# Designing a nanobody against a Rhodobacterales fibronectin-binding protein

The target, a fibronectin-binding protein from Rhodobacterales: MTHPFPTRREVLGSLLAAAVFAGAAAAQSISGSYRAEGRNPDGSTYSGTVQINDNGGVVEMNWQVGAQAYAGTGTRNGDVVWVDWGDTYPVVYVRMPSGELHGTWSNGRALERLIP

The starting nanobody (VHH): QVQLVESGGGLVQPGRSLRLSCAASGYDLSRSRTAWYRQAPGKQRELVASIFRFDSTDYADSVKGRFTISRDNGKNTVYLQMNSLKPEDTAVYYCNVRKPEYWGQGTQVTVSS

A model of the two together, with the target as the first chain:
Amino acid sequence: MTHPFPTRREVLGSLLAAAVFAGAAAAQSISGSYRAEGRNPDGSTYSGTVQINDNGGVVEMNWQVGAQAYAGTGTRNGDVVWVDWGDTYPVVYVRMPSGELHGTWSNGRALERLIP
Amino acid sequence: QVQLVESGGGLVQPGRSLRLSCAASGYDLSRSRTAWYRQAPGKQRELVASIFRFDSTDYADSVKGRFTISRDNGKNTVYLQMNSLKPEDTAVYYCNVRKPEYWGQGTQVTVSS
């Protein structure tokens, strides 16, 4: 054993590797096209598509449901996505291991699933 | 630069119908919950109906079954169909958008025998 702890270069390398690993995990994008399947508070259902643009955790979402288009903006922090789409309560999604986003809106009375 | 313009109010006899319109300019009504409120003389302004994405709707108990809120995104307009009107429906009716908050100037509805 020639040294009880790593040299400056080894320490810097370890910190950079840790930073790269942590940065890559935090930067994992959800950008893409999704099929949307949802349930309104009254139990009626809807389906459509949504385009998500995720720029470093700043999220823009654009839905098409039937003949209607909607927009929302929000943030992603890791696997949690918070979107302001024009109501008192946001829609909040959790990213699943499958890559699906599972969300709730209307203070938990409504649901939406986004399938890549 | 955002304007909400209500129309369709008037004087009608009890039991008749009116259809109010709220036409928007400078703002896309589909981006937020849109609502109709009303205010009678000497009373607080009250929610009548609201509509949100995916055609989710909500109504005050006093108007359920008689009033219907609807939206035409192509015309950027929200409607309130008011059937079986009663004297207690007499009020100024206001169009409202929640986020950001905008209000129209109101349209008078008078139900009188």
């Amino acid at each position: 054993m020639t040294h009880p702890f790593p040299t400056r270069r080894e320490v810097l390398g370890s910190l950079l590797a840790a930073a790269v690993f942590a940065g890559a995990a935090a930067a994992q994008s959800i950008s893409g096209s999704y099929r949307a399947e949802g349930r309104n508070p009254d139990g009626s259902t809807y389906s459509g598509t949504v385009q998500i643009n995720d720029n470093g955790g700043v999220v823009e979402m654009n839905w098409q449901v039937g003949a209607q288009a909607y927009a929302g903006t929000g943030t992603r922090n890791g696997d949690v996505v918070w979107v302001d789409w024009g109501d008192t309560y946001p829609v909040v999604y959790v990213r699943m291991p499958s890559g699906e986003l599972h969300g709730t809106w209307s203070n938990g009375r409504a649901l939406e699933r986004l399938i890549p | 630069q955002v304007q909400l313009v209500e129309s369709g109010g008037g004087l009608v006899q009890p039991g008749r119908s009116l259809r109010l319109s709220c036409a928007a300019s400078g703002y896309d009504l589909s981006r937020s919950r849109t609502a109709w409120y009303r205010q009678a003389p000497g009373k607080q302004r009250e929610l009548v109906a609201s509509i949100f994405r995916f055609d989710s709707t909500d109504y005050a108990d006093s108007v359920k079954g008689r009033f219907t809120i609807s939206r035409d995104n192509g015309k950027n307009t929200v409607y309130l169909q008011m059937n079986s009107l009663k004297p207690e429906d007499t009020a100024v009716y206001y169009c409202n958008v929640r986020k950001p908050e905008y209000w129209g100037q109101g349209t008078q509805v008078t139900v009188s025998s």

Every structure and outcome described here comes from computation, and none is measured. Residues are numbered sequentially along each chain, without an antibody numbering scheme.

The site combines an aromatic patch, formed by target Y46, W63, V65, Y70, W85 and W105, with an acidic stretch running from target D84 to D87. In the starting design, F52, R53 and F54 of the binder's CDR2 loop cover the patch. S32 and R33 of CDR1 and K99 of CDR3 engage the acidic stretch.

## The CDR1 and CDR2 loops

Design 1. What happens when the binder takes F52Y and F54L together?

Result: The pair is expected to reduce affinity sharply. F52 lies against target W85, G86, D87 and W105, while F54 nestles in the aromatic patch. With a hydroxyl added to one ring and the other ring removed, the binder cannot be placed reliably. This design alone cannot apportion the blame.

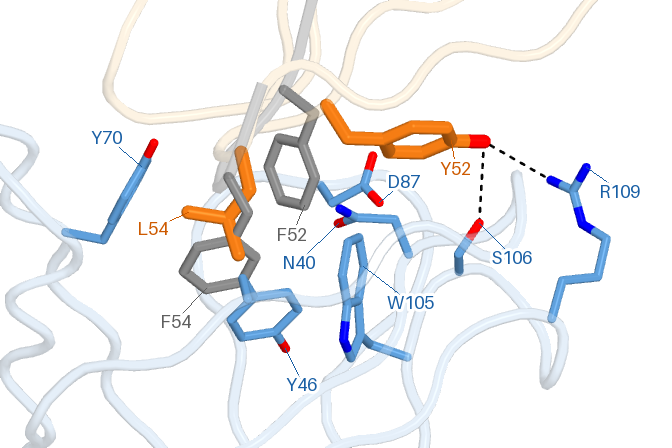
F52Y and F54L near target Y46, Y70, D87 and W105, with old side chains in gray, new ones in orange and target residues in blue. Throughout, dashed lines are the polar contacts of just the one model drawn; the description keeps to bonds found in a majority of the models.

Design 2. How does R33W in CDR1 compare with the starting design?

Result: It is predicted to be very harmful. R33 forms a salt bridge with target D87, and its backbone hydrogen-bonds to that of target G86. Tryptophan removes the charge and adds a broad, rigid ring that may not fit so near the target's main chain. No dependable binding mode emerges.

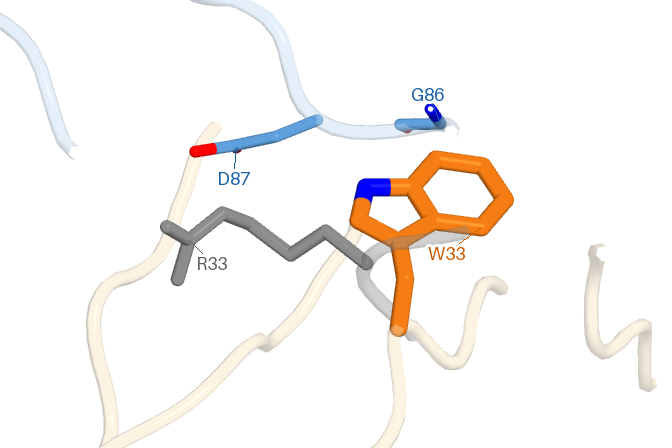
R33W beside target G86 and D87.

Design 3. What does the neighbouring substitution S32T do?

Result: It is expected to reduce affinity greatly. S32 hydrogen-bonds to the backbone of target G86. Threonine keeps a hydroxyl, yet the modelled complex becomes uncertain, which suggests that its extra methyl group crowds the spot or alters the loop's shape.

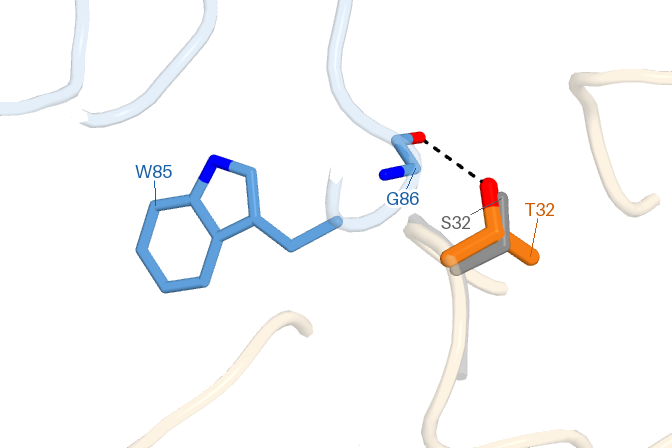
S32T with target W85 and G86.

Design 4. How do R53Y and S56Q, both in CDR2, fare?

Result: Together they are predicted to be strongly harmful. R53 rests on target Y70 and W85 and hydrogen-bonds to the backbones of target A71 and W85, whereas S56 only grazes target N40, P41 and W105. Tyrosine probably cannot reproduce arginine's bonding, and glutamine needs more room than serine. Without a trustworthy structure, either could be responsible.

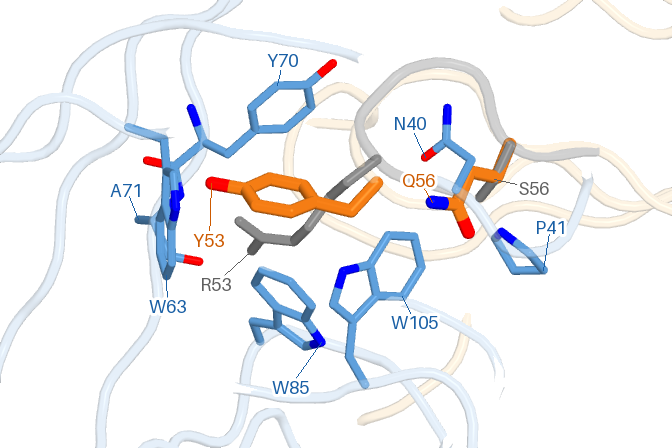
R53Y and S56Q overlaid on the earlier design's pose, with target N40, P41, Y70, A71 and W85.

Design 5. What follows from D28T in CDR1?

Result: The substitution is predicted to be harmless, with no clear benefit. Neither side chain keeps a lasting contact with the target. Elsewhere, binder R98 gains contact with target D87 and a hydrogen bond to target T88, while binder S32 loses its bond to target G86. These shifts may offset each other, and D28T is not kept.

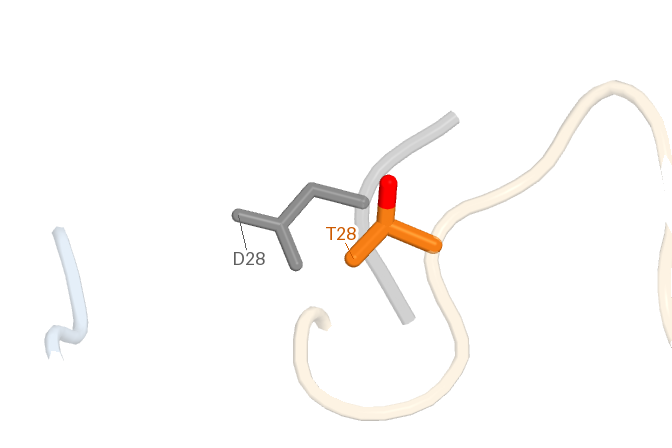
D28T, with no target residue near enough to be drawn.

Design 6. What is the effect of S32K in the binder?

Result: Lysine is expected to reduce affinity severely. A positive charge might seem suited to the acidic stretch, but the binder no longer finds a convincing position. As with threonine, a plausible reading is that the close approach to target G86 calls for serine's small size.

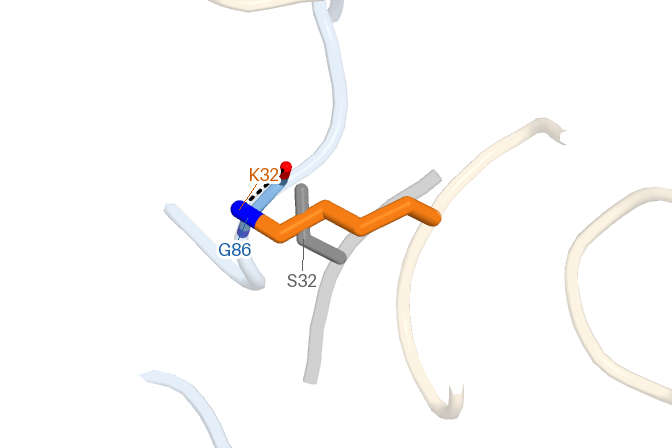
S32K next to target G86.

## Across the three binding loops

Design 7. What comes of pairing T34N in CDR1 with K99R in CDR3?

Result: The combination is predicted to be highly harmful. T34 has no persistent target contact, while K99 makes a salt bridge with target D84 and a hydrogen bond to the backbone of target D87. Arginine preserves the charge in a different shape, and asparagine might disturb the base of CDR1. The complex is too uncertain to distinguish these explanations.

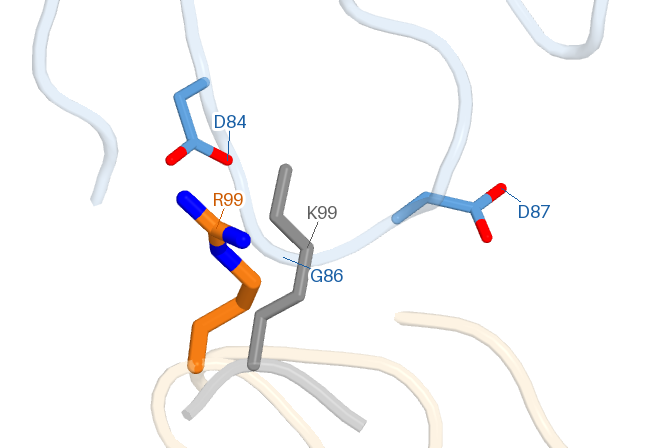
K99R superimposed on the earlier design's pose, with target D84, G86 and D87.

Design 8. What does binder F52Y do on its own?

Result: Even alone, it is expected to reduce affinity steeply, and it leaves the binding mode unresolved. The added hydroxyl may be hard to accommodate where phenylalanine meets target W85, G86, D87 and W105. F52Y could therefore account for design 1, leaving the effect of F54L unknown.

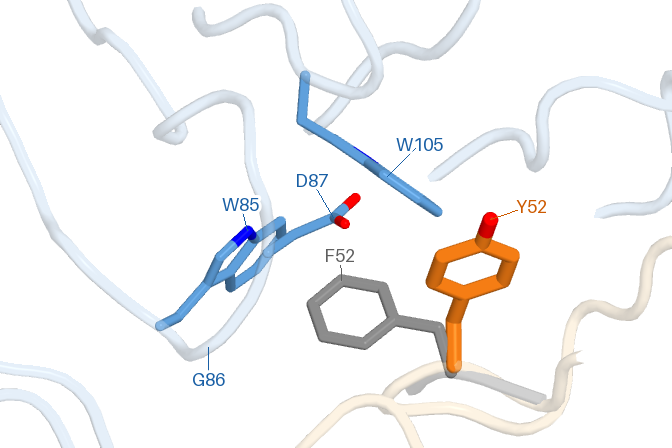
F52Y placed on the earlier design's pose, among target W85, G86, D87 and W105.

Design 9. How does the binder respond to D55F in CDR2?

Result: This substitution is predicted to be very harmful. D55 has no stable contact with the target, and the variant cannot be positioned with confidence, so contacts do not explain the loss. Aspartate is common in tight turns and may help shape the one presenting binder F54.

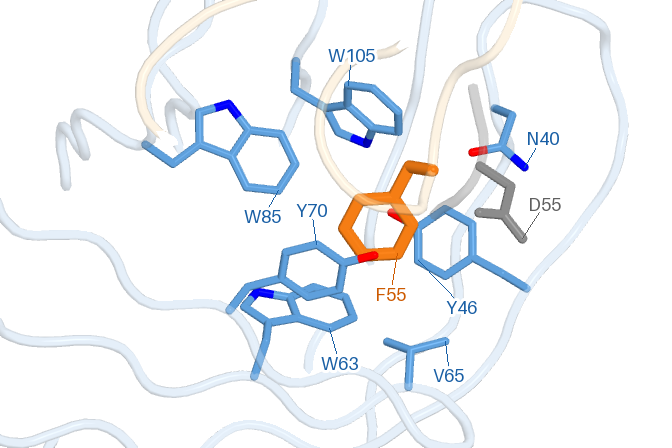
D55F with target Y46, W63, Y70, W85 and W105.

Design 10. What if the binder carries both S32P and R53Q?

Result: The two are expected to reduce affinity substantially, and no reliable complex is found. Proline lacks serine's means of donating a hydrogen bond to target G86 and restricts the backbone. Glutamine is neutral and offers less length to lay across target Y70 and W85. Their separate effects are unknown.

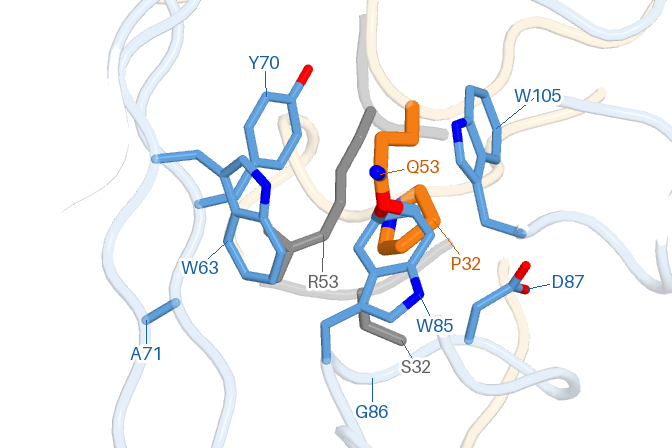
S32P and R53Q near target Y70, A71, W85 and G86.

## CDR1 and the start of CDR2

Design 11. How does S30L in CDR1 fare?

Result: Leucine is expected to enhance affinity. S30 brushes target A69 and Y70, and L30 makes similarly light contact with target Q68 and Y70. A larger nonpolar side chain may suit the edge of that tyrosine ring, although such faint contacts explain little. S30L is carried forward in the best design so far.

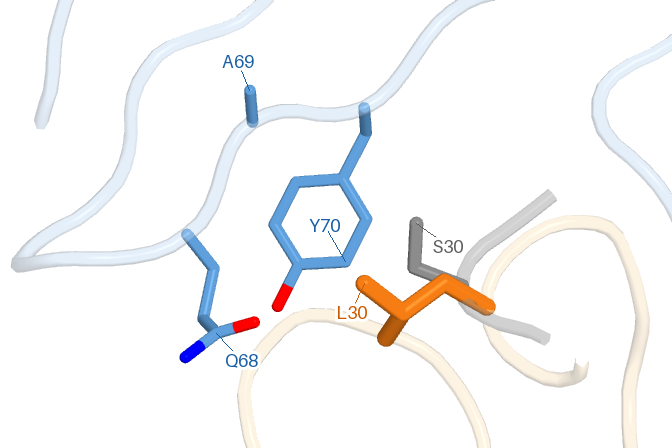
S30L beside target Q68, A69 and Y70.

Design 12. With L30 in place, what do R31T and T34N in CDR1 do?

Result: They are predicted to be strongly harmful. Binder position 31 skims target W85 and G86 both before and after, and position 34 still has no regular partner. Binder K99, however, loses its hydrogen bond to the backbone of target D87, suggesting an indirect effect. T34N also appears in design 7, but neither design isolates it.

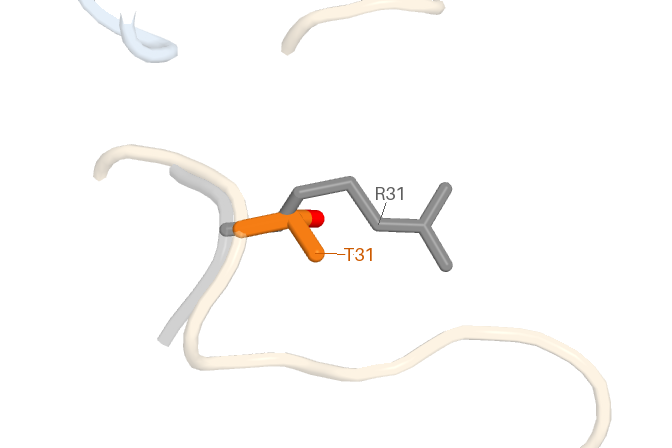
R31T, with no target residue within drawing range.

Design 13. What happens when R33A in CDR1 accompanies F52L in CDR2?

Result: The pair is predicted to be helpful, and both substitutions join S30L in the best design so far. A33 gives up the salt bridge to target D87, but keeps the backbone bond to target G86 and fits against target W85 and D87. L52 still touches target W85, exchanging the ring's other contacts for target P41.

Binder R53 trades its hydrogen bonds to the backbones of target A71 and W85 for contact with target W105 and a salt bridge to target E112. Binder F54 loses its backbone bond to target N40. The smaller side chains may let CDR2 settle differently, though neither substitution can be credited alone.

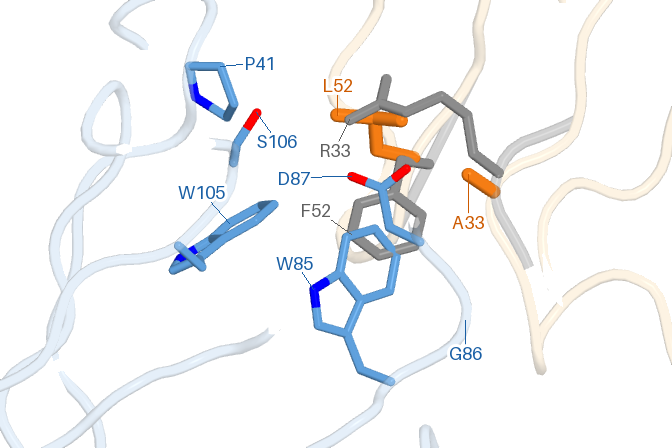
R33A and F52L among target P41, W85, G86, D87 and W105.

## CDR3 and the acidic stretch

Design 14. How does binder K99M affect the best design so far?

Result: Methionine is expected to reduce affinity drastically. In that design, K99 lies along target D84, G86 and D87 and forms a salt bridge with D84. Methionine is also long and flexible, but uncharged, and the binder's placement becomes doubtful. The charge pairing therefore seems important.

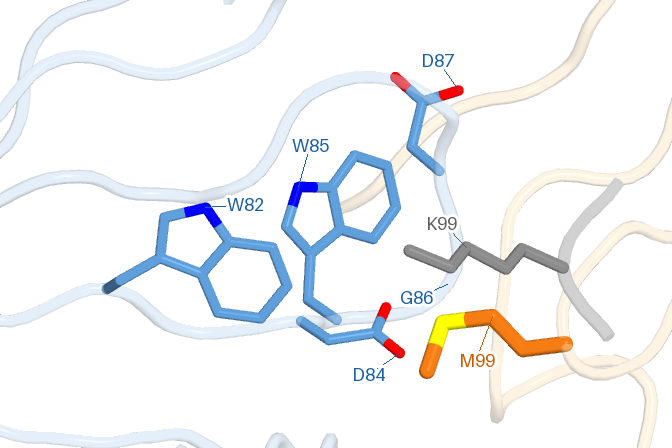
K99M overlaid on the earlier design's pose, with target W82, D84, G86 and D87.

Design 15. What about L30E in CDR1 together with K99R in CDR3?

Result: This pairing is predicted to be very harmful and yields no well-defined complex. L30 by now sits against target Y70, where glutamate would put a charge into a nonpolar contact. Arginine's flat tip may fit target D84 less well than lysine's compact one. As in design 7, a second substitution obscures the role of K99R.

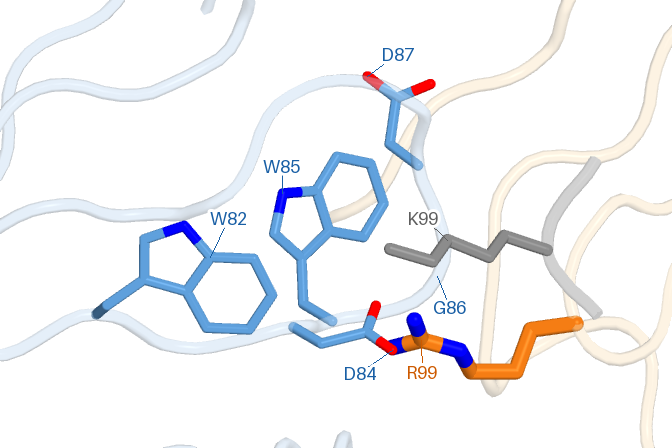
K99R set on the earlier design's pose, near target W82, D84, W85 and D87.

Design 16. What does R98N in CDR3 change?

Result: It is expected to reduce affinity greatly. In the best design so far, R98 leans on target D87 and forms a salt bridge with it, whereas N98 hydrogen-bonds to target T88. Binder L52 gains contact with target W105, and binder A33 loses contact with target W85. A neutral hydrogen bond appears to be a poor replacement for the charge pair, perhaps especially with binder R33 gone.

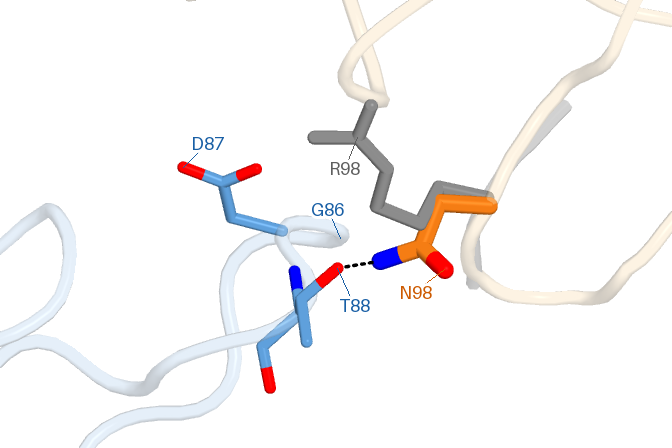
R98N with target G86, D87 and T88.

## The edge of CDR2 near target N40 and D42

Design 17. How do F54I and S56T fare in CDR2?

Result: They are predicted to be severely harmful, with no credible binding arrangement. F54 contacts target Y46, W63, V65, Y70 and W105, a pocket that isoleucine probably fills less well than a flat ring. S56 now touches target N40 and hydrogen-bonds to target D42, so threonine's extra methyl could also interfere.

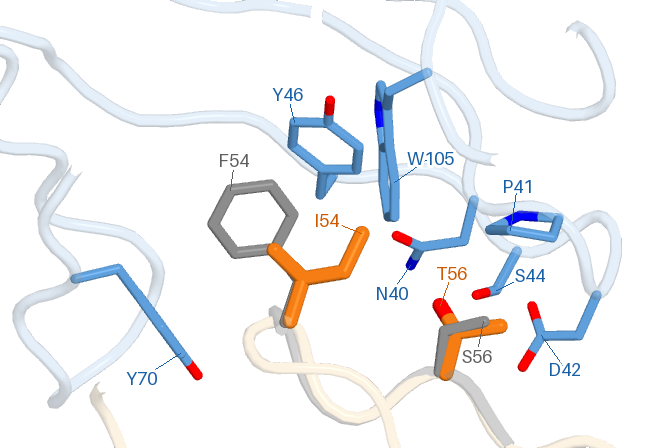
F54I and S56T superimposed on the earlier design's pose, with target N40, D42, Y46, Y70 and W105.

Design 18. What is the outcome of S32R in CDR1 with S56T in CDR2?

Result: These substitutions are expected to reduce affinity sharply, and the complex cannot be modelled with confidence. S32 sits against target G86 and bonds to its backbone. Crowding by arginine would agree with the threonine and lysine results at position 32, though S56T may contribute near target N40 and D42.

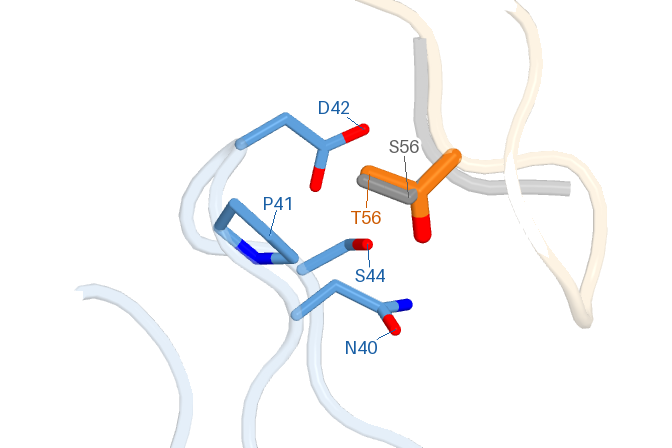
S56T placed on the earlier design's pose, beside target N40, P41, D42 and S44.

## The interface as a whole

The best design overall is design 13, carrying S30L, R33A and F52L: QVQLVESGGGLVQPGRSLRLSCAASGYDLLRSATAWYRQAPGKQRELVASILRFDSTDYADSVKGRFTISRDNGKNTVYLQMNSLKPEDTAVYYCNVRKPEYWGQGTQVTVSS

Together these substitutions are expected to enhance affinity greatly over the start, and the interface is modelled with confidence.

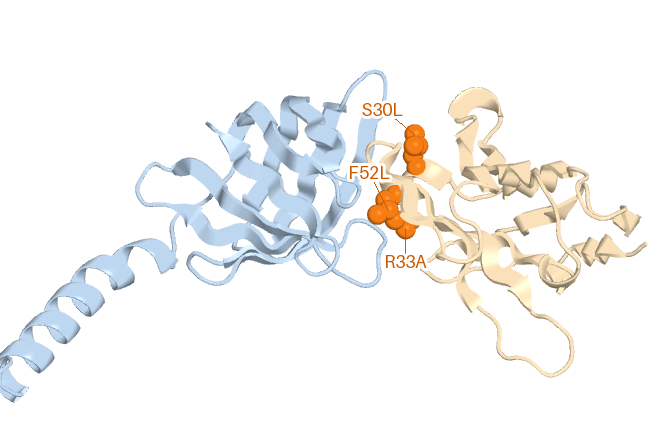
The whole final complex, with the target in pale blue, the binder in pale orange and the side chains from S30L, R33A and F52L as orange spheres.

Over the target's aromatic patch, the predictions favor a binder with phenylalanine at 54 and arginine at 53, the latter lying across the rings and pairing with target E112. This preference rests largely on contacts, since neither position is changed alone. Leucine at binder 30 suits target Y70, and alanine at 33 with leucine at 52 is favored as a pair near target W85.

Along the acidic stretch, they favor a small serine at binder 32 against target G86, with positive side chains in CDR3: R98 for target D87 and K99 for target D84. Hydrogen bonds complete the rim, from binder S56 and the backbone of T57 to target D42, and from framework N73 to target Q68.

The predictions argue against larger side chains at binder 32, tryptophan at 33, tyrosine at 52 and loss of charge at 98 or 99. They also disfavor phenylalanine in place of binder D55, a reminder that a position can matter without a lasting contact of its own.